The target is a phosphohydrolase from Salinisphaera: MTYADDTPMRDVLAGMAGVDAEACQEFARRQAATGHGADLAVAAALLHDLAFAAQLDRPDELMRWKDPETQSPLDPEQLMTLLQHCSEKRRDDAGTLIAGMSFADISALSSIASYLAQACAQLRRFGTRPPDPQQSLF

The starting minibinder is: SEEEEKAKIKPILERFLGYVKFQKKFFTENYEPEEIKELVEKQTELIKLLEDVIADSEKITKANLKEILKLTSEVTDAVIKVV

All structures and changes in binding described here are computer predictions, not laboratory measurements.

Is the binder stronger or weaker with Y to F at position 19, where its first helix meets the target's H48, S114 and F138? Neither: it is predicted to bind equivalently. F19 keeps H48 and S114 but loses F138, and binder T72 leaves target F52. The hydroxyl seems dispensable. The starting design remains the template, the best so far, which changes only when a trial improves on it.

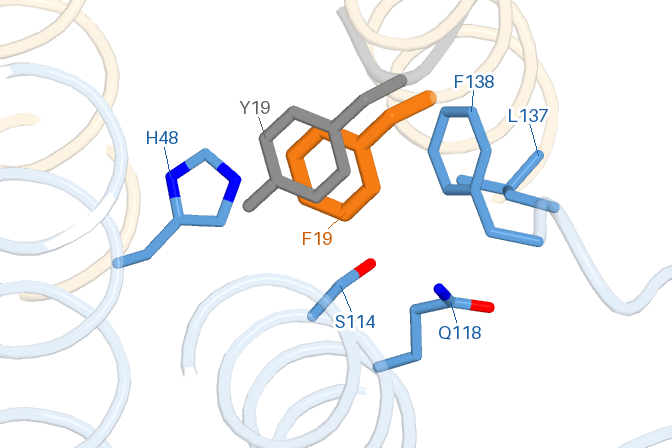
Y to F at position 19, with the old side chain gray, the new one orange, and target residues including H48, S114 and F138 blue. Dashes in these pictures mark polar contacts in a single prediction; the discussion ignores those that don't recur across predictions.

How does a variant with R to Y at position 15, F to I at 22 and E to N at 35 rank? Binder F22 rests on target Q118 and L137, while R15 and E35 graze target S107 and R124, respectively. The prediction puts it below the template. No reliable pose emerges, and no single mutation can be blamed.

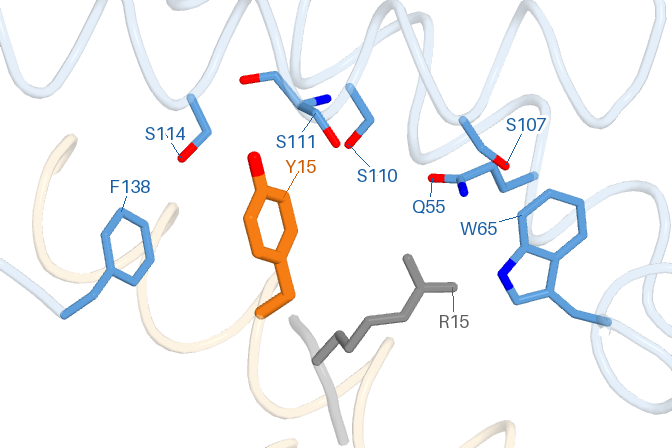
R to Y at position 15, with target S107, S110, S111 and S114.

Does T to Y at position 76, where the binder's third helix touches target A45, weaken or strengthen binding? It weakens predicted binding. The variant's placement is uncertain, but tyrosine may be too large for this spot.

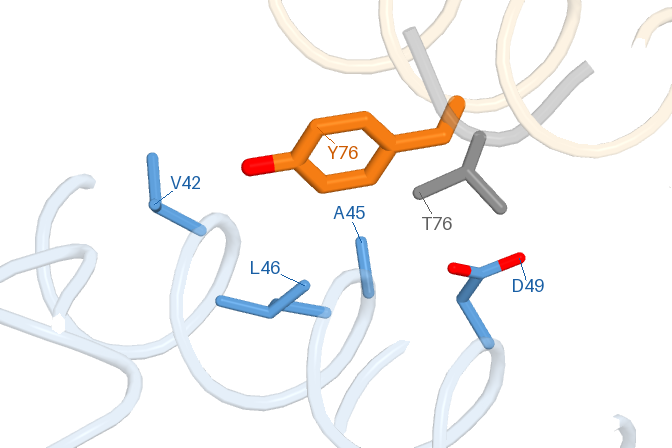
T to Y at position 76, with target A45, L46 and D49.

If we make L to Y at position 69, replacing a leucine that lies against target A53 and L56, do we lose affinity? Yes, predicted affinity falls. There is no dependable pose, though a bulky, polar-tipped ring plausibly suits this nonpolar patch poorly.

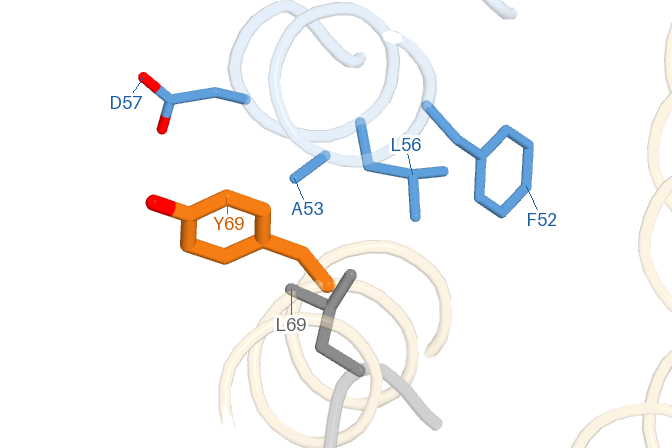
L to Y at position 69, with target F52, A53 and L56.

Do E to I at position 5, R to K at 15 and I to E at 68 make a stronger binder or a weaker one? Binder E5 touches target M63, R15 brushes target S107, and I68 sits on target F52. Modelled binding is about the same. I5 keeps M63, K15 hydrogen-bonds to target S111, and E68 has no lasting contact, so gains and losses may cancel.

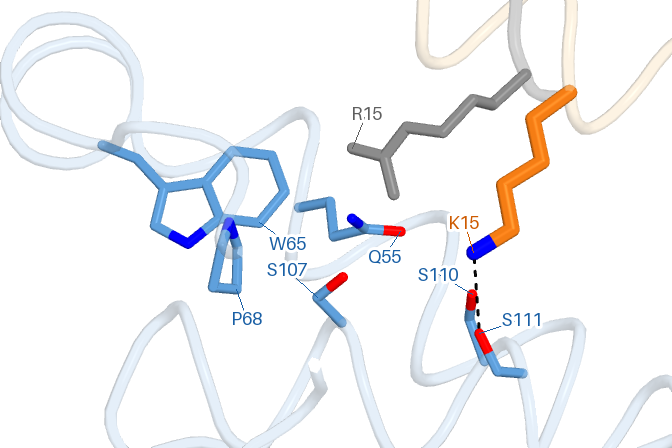
R to K at position 15, with target S107, S110 and S111.

Where does L to F at position 69, the leucine against target A53 and L56, rank? Below the template, by prediction, with no trustworthy pose. Both aromatic replacements fare worse, which suggests that the ring's size or shape matters more than tyrosine's hydroxyl.

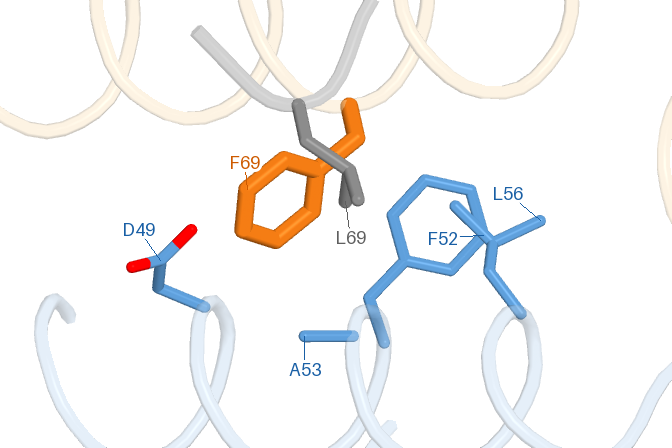
L to F at position 69, with target F52, A53 and L56.

Does I to L at position 12, which contacts target F52 and L62, weaken or strengthen binding? Neither; computed binding is steady. L12 keeps both and adds target Q55, while binder F22 gains target A117 and A121. Either aliphatic shape appears to serve.

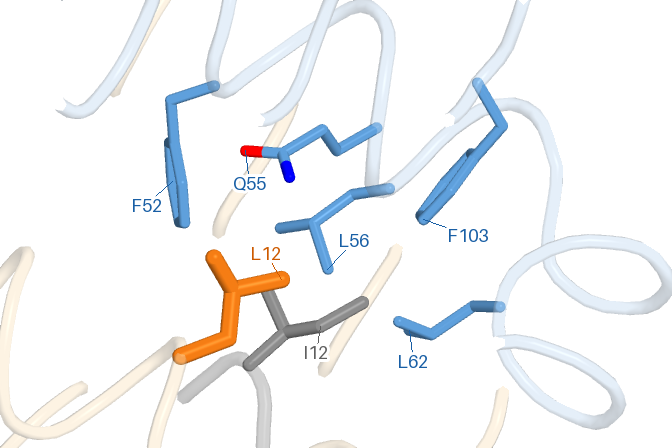
I to L at position 12, with target F52, Q55 and L62.

Do we lose affinity with I to F at position 80, which only skims target V42 and A45? Yes, it is expected to fall. The variant cannot be placed with confidence, so crowding by the ring is only a guess.

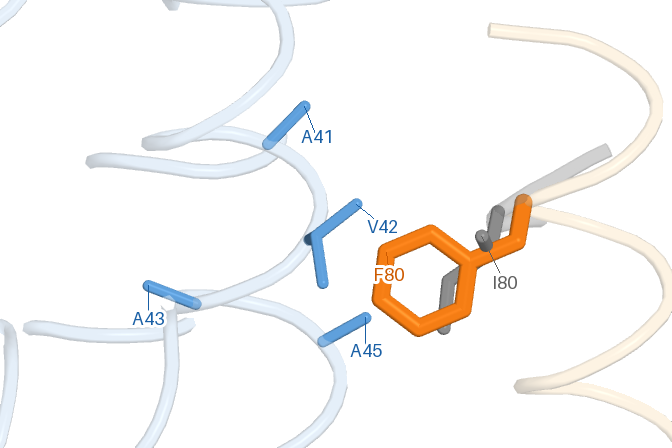
I to F at position 80, with the variant laid onto the earlier design's pose near target V42 and A45.

Is the binder stronger or weaker with E to P at position 5, F to Y at 16 and I to Q at 80? Binder E5 meets target M63, F16 lies on target H48 and F52, and I80 grazes target V42 and A45. It is predicted to be weaker, and its pose is unresolved. Proline may disturb the first helix, but this trial cannot separate the mutations.

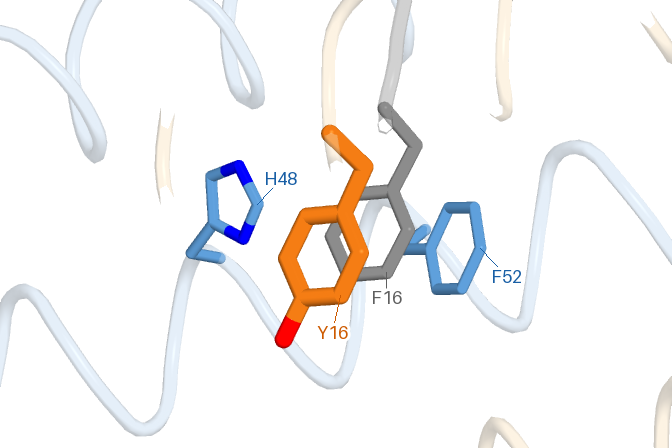
F to Y at position 16, with target H48 and F52.

How should E to M at position 5, where the glutamate touches target M63, be ranked? Above the template in predicted binding. M5 spreads across target P59, L62 and M63, a nonpolar patch that probably prefers a hydrophobic side chain to a charged one. This variant becomes the template.

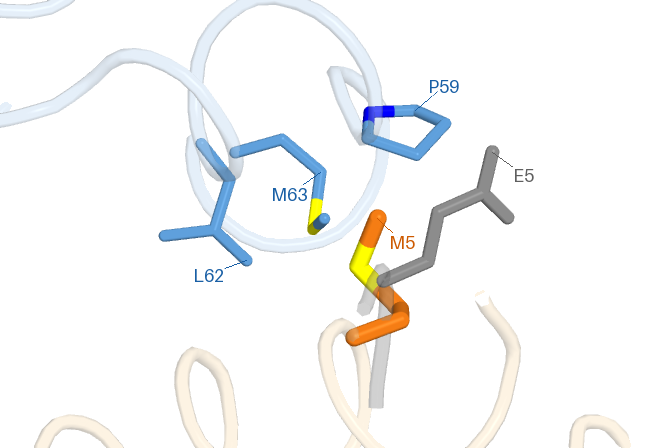
E to M at position 5, with target P59, L62 and M63.

Does E to Y at position 4, another contact with target M63, weaken or strengthen binding? Neither, according to the prediction. Y4 still touches only M63, so the ring appears to add little.

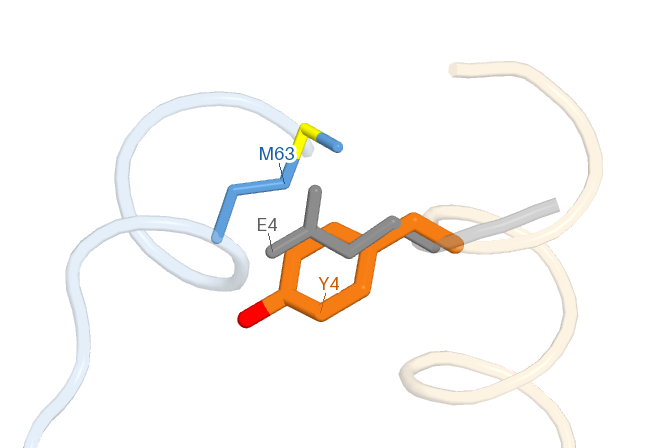
E to Y at position 4, with target M63.

Does K to M at position 8 cost affinity, where the lysine lies along target L62 and M63 and hydrogen-bonds to the backbone of target W65? Yes, computed affinity falls. M8 preserves the packing but cannot donate that hydrogen bond, the likely cause of the loss.

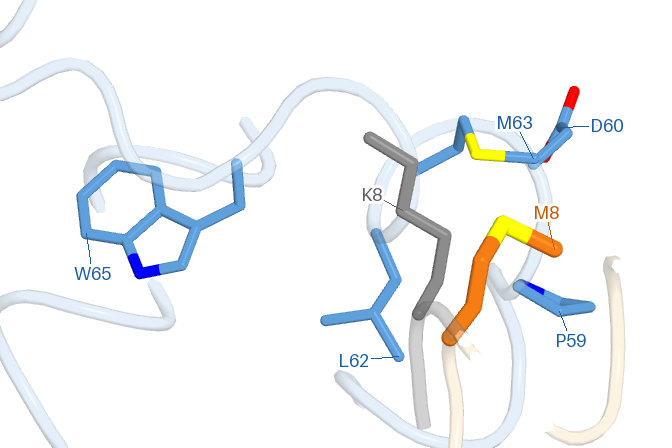
K to M at position 8, with target L62, M63 and W65.

Does I to V at position 80, now in faint contact with target V42, give a stronger binder or a weaker one? Neither; the two are modelled as equivalent. V80 touches target K89, and a smaller aliphatic residue seems tolerated. The template keeps I80.

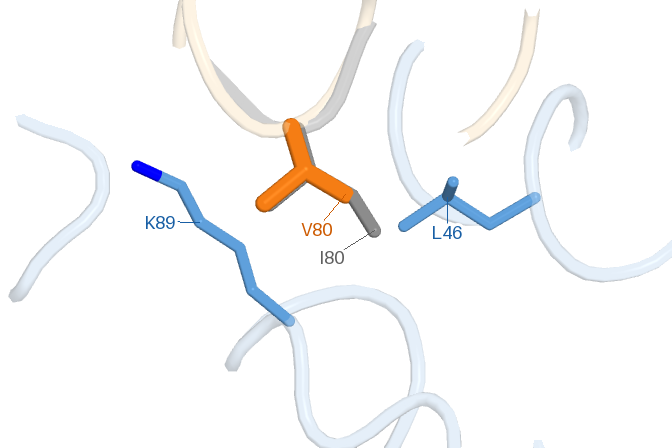
I to V at position 80, with the old binder laid onto the new pose near target L46 and K89.

How does a variant with M to L at position 5, Y to F at 19 and V to Q at 83 rank? Binder M5 covers target P59, L62 and M63, Y19 now touches target H48 and A117, and the terminal V83 has no stable partner. It is predicted to rank far above the template.

L5 holds the same patch, and F19 adds target A44, A45 and A113. Q83 meets target A38 and V42 and hydrogen-bonds to target D39. Elsewhere, binder R15 gains target S111, and binder K25 touches target A121 and hydrogen-bonds to its backbone. The alanine-rich surface may suit a ring without a hydroxyl, but F19 alone is neutral in the starting design, so the credit belongs to the combination. All three mutations enter the template.

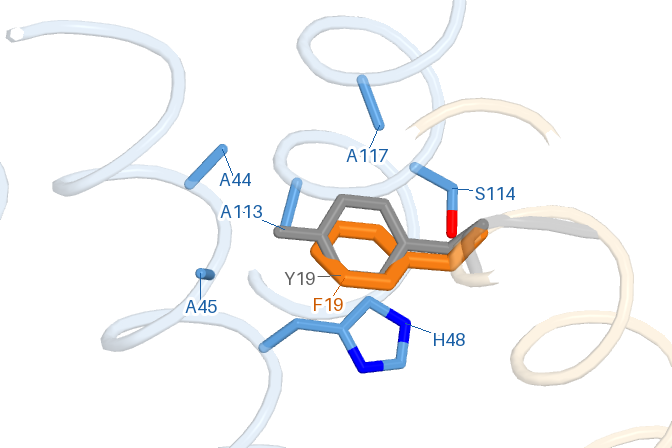
Y to F at position 19, with the old binder laid onto the new pose near target A44, A45, H48, A113 and A117.

Does T to L at position 76 weaken or strengthen binding, where the threonine now touches target L46 and D49 and hydrogen-bonds to the latter? It greatly weakens predicted binding. L76 keeps both neighbors and adds target L50 and R91, but loses the hydrogen bond. Distant contacts shift too, with binder L5 leaving target L62. Since tyrosine also fares worse, this site probably needs a small polar side chain.

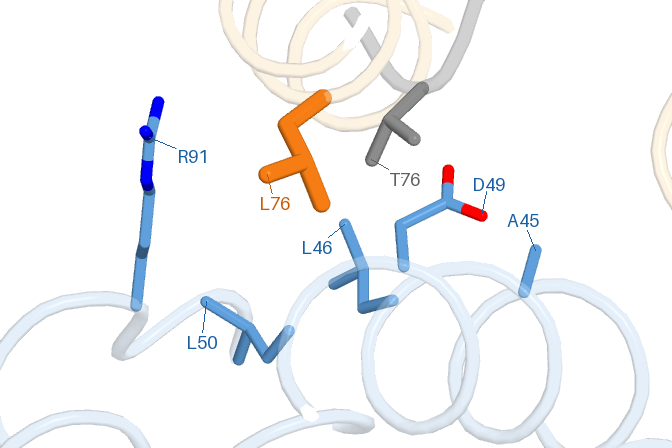
T to L at position 76, with target L46, D49, L50 and R91.

If we make N to W at position 30, which lightly brushes target L123, F126 and G127, do we lose affinity? Yes, predicted affinity falls sharply. W30 reaches target G37, A38, A41, C120 and R124. Among other shifts, binder R15 loses target S111 and S114, including its hydrogen bond to S111. Accommodating the large ring may pull the binder away from more useful contacts.

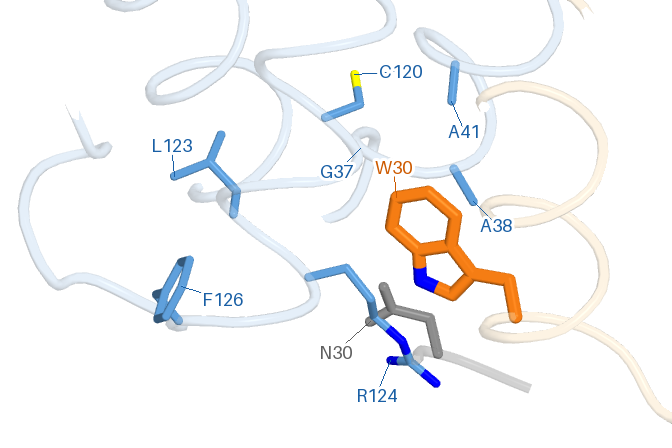
N to W at position 30, with target G37, A38, A41, C120 and R124.

Is the binder stronger or weaker with F to S at position 16, where the ring rests on target H48 and F52? Stronger, by prediction. S16 still touches F52 and now hydrogen-bonds to H48, suggesting that the histidine is better served by a small polar partner than by a ring. The mutation is carried forward.

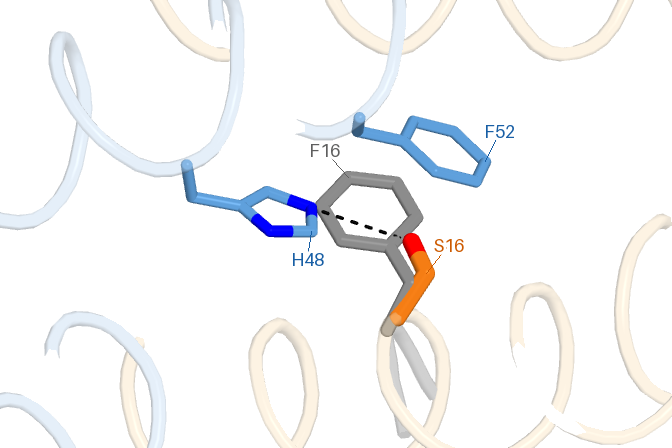
F to S at position 16, with target H48 and F52.

Which design is best overall? It carries E to L at position 5, F to S at 16, Y to F at 19 and V to Q at 83. It is predicted to bind far better than the start, with a confidently modelled interface.

Its sequence is: SEEELKAKIKPILERSLGFVKFQKKFFTENYEPEEIKELVEKQTELIKLLEDVIADSEKITKANLKEILKLTSEVTDAVIKVQ

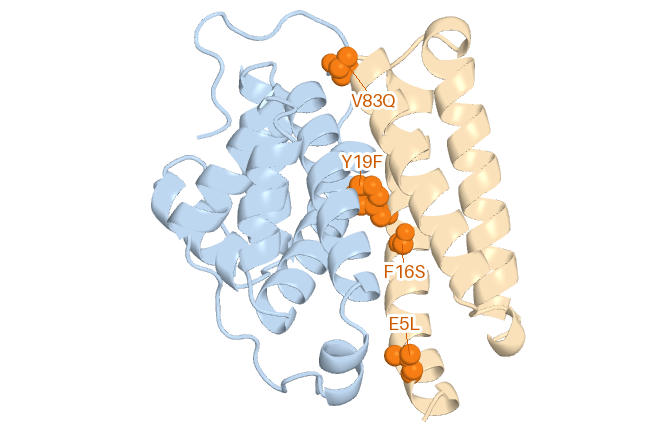
The final complex, with the target pale blue, the binder pale orange and the side chains that differ from the start as orange spheres.

What does this target want from a binder? The predictions favor nonpolar packing from the first and third helices, with well-placed hydrogen bonds. On the first helix, that means leucine or methionine at 5 for target P59, L62 and M63, isoleucine or leucine at 12 for target F52, and phenylalanines at 19, 22 and 26 against alanine-rich target helices. Binder K8, R15, S16 and K25 supply hydrogen bonds to the target's W65 backbone, S111, H48 and A121 backbone, respectively.

On the third helix, the predictions favor leucine at 69 against target F52, A53 and L56, and threonine at 76 bonded to target D49. Binder D77 forms a salt bridge with target R91, and the terminal Q83 rests on target V42, though neither is tested alone. The changes to avoid are aromatic rings at 69 or 80, larger side chains at 76, tryptophan at 30, and loss of the hydrogen-bond donor at 8.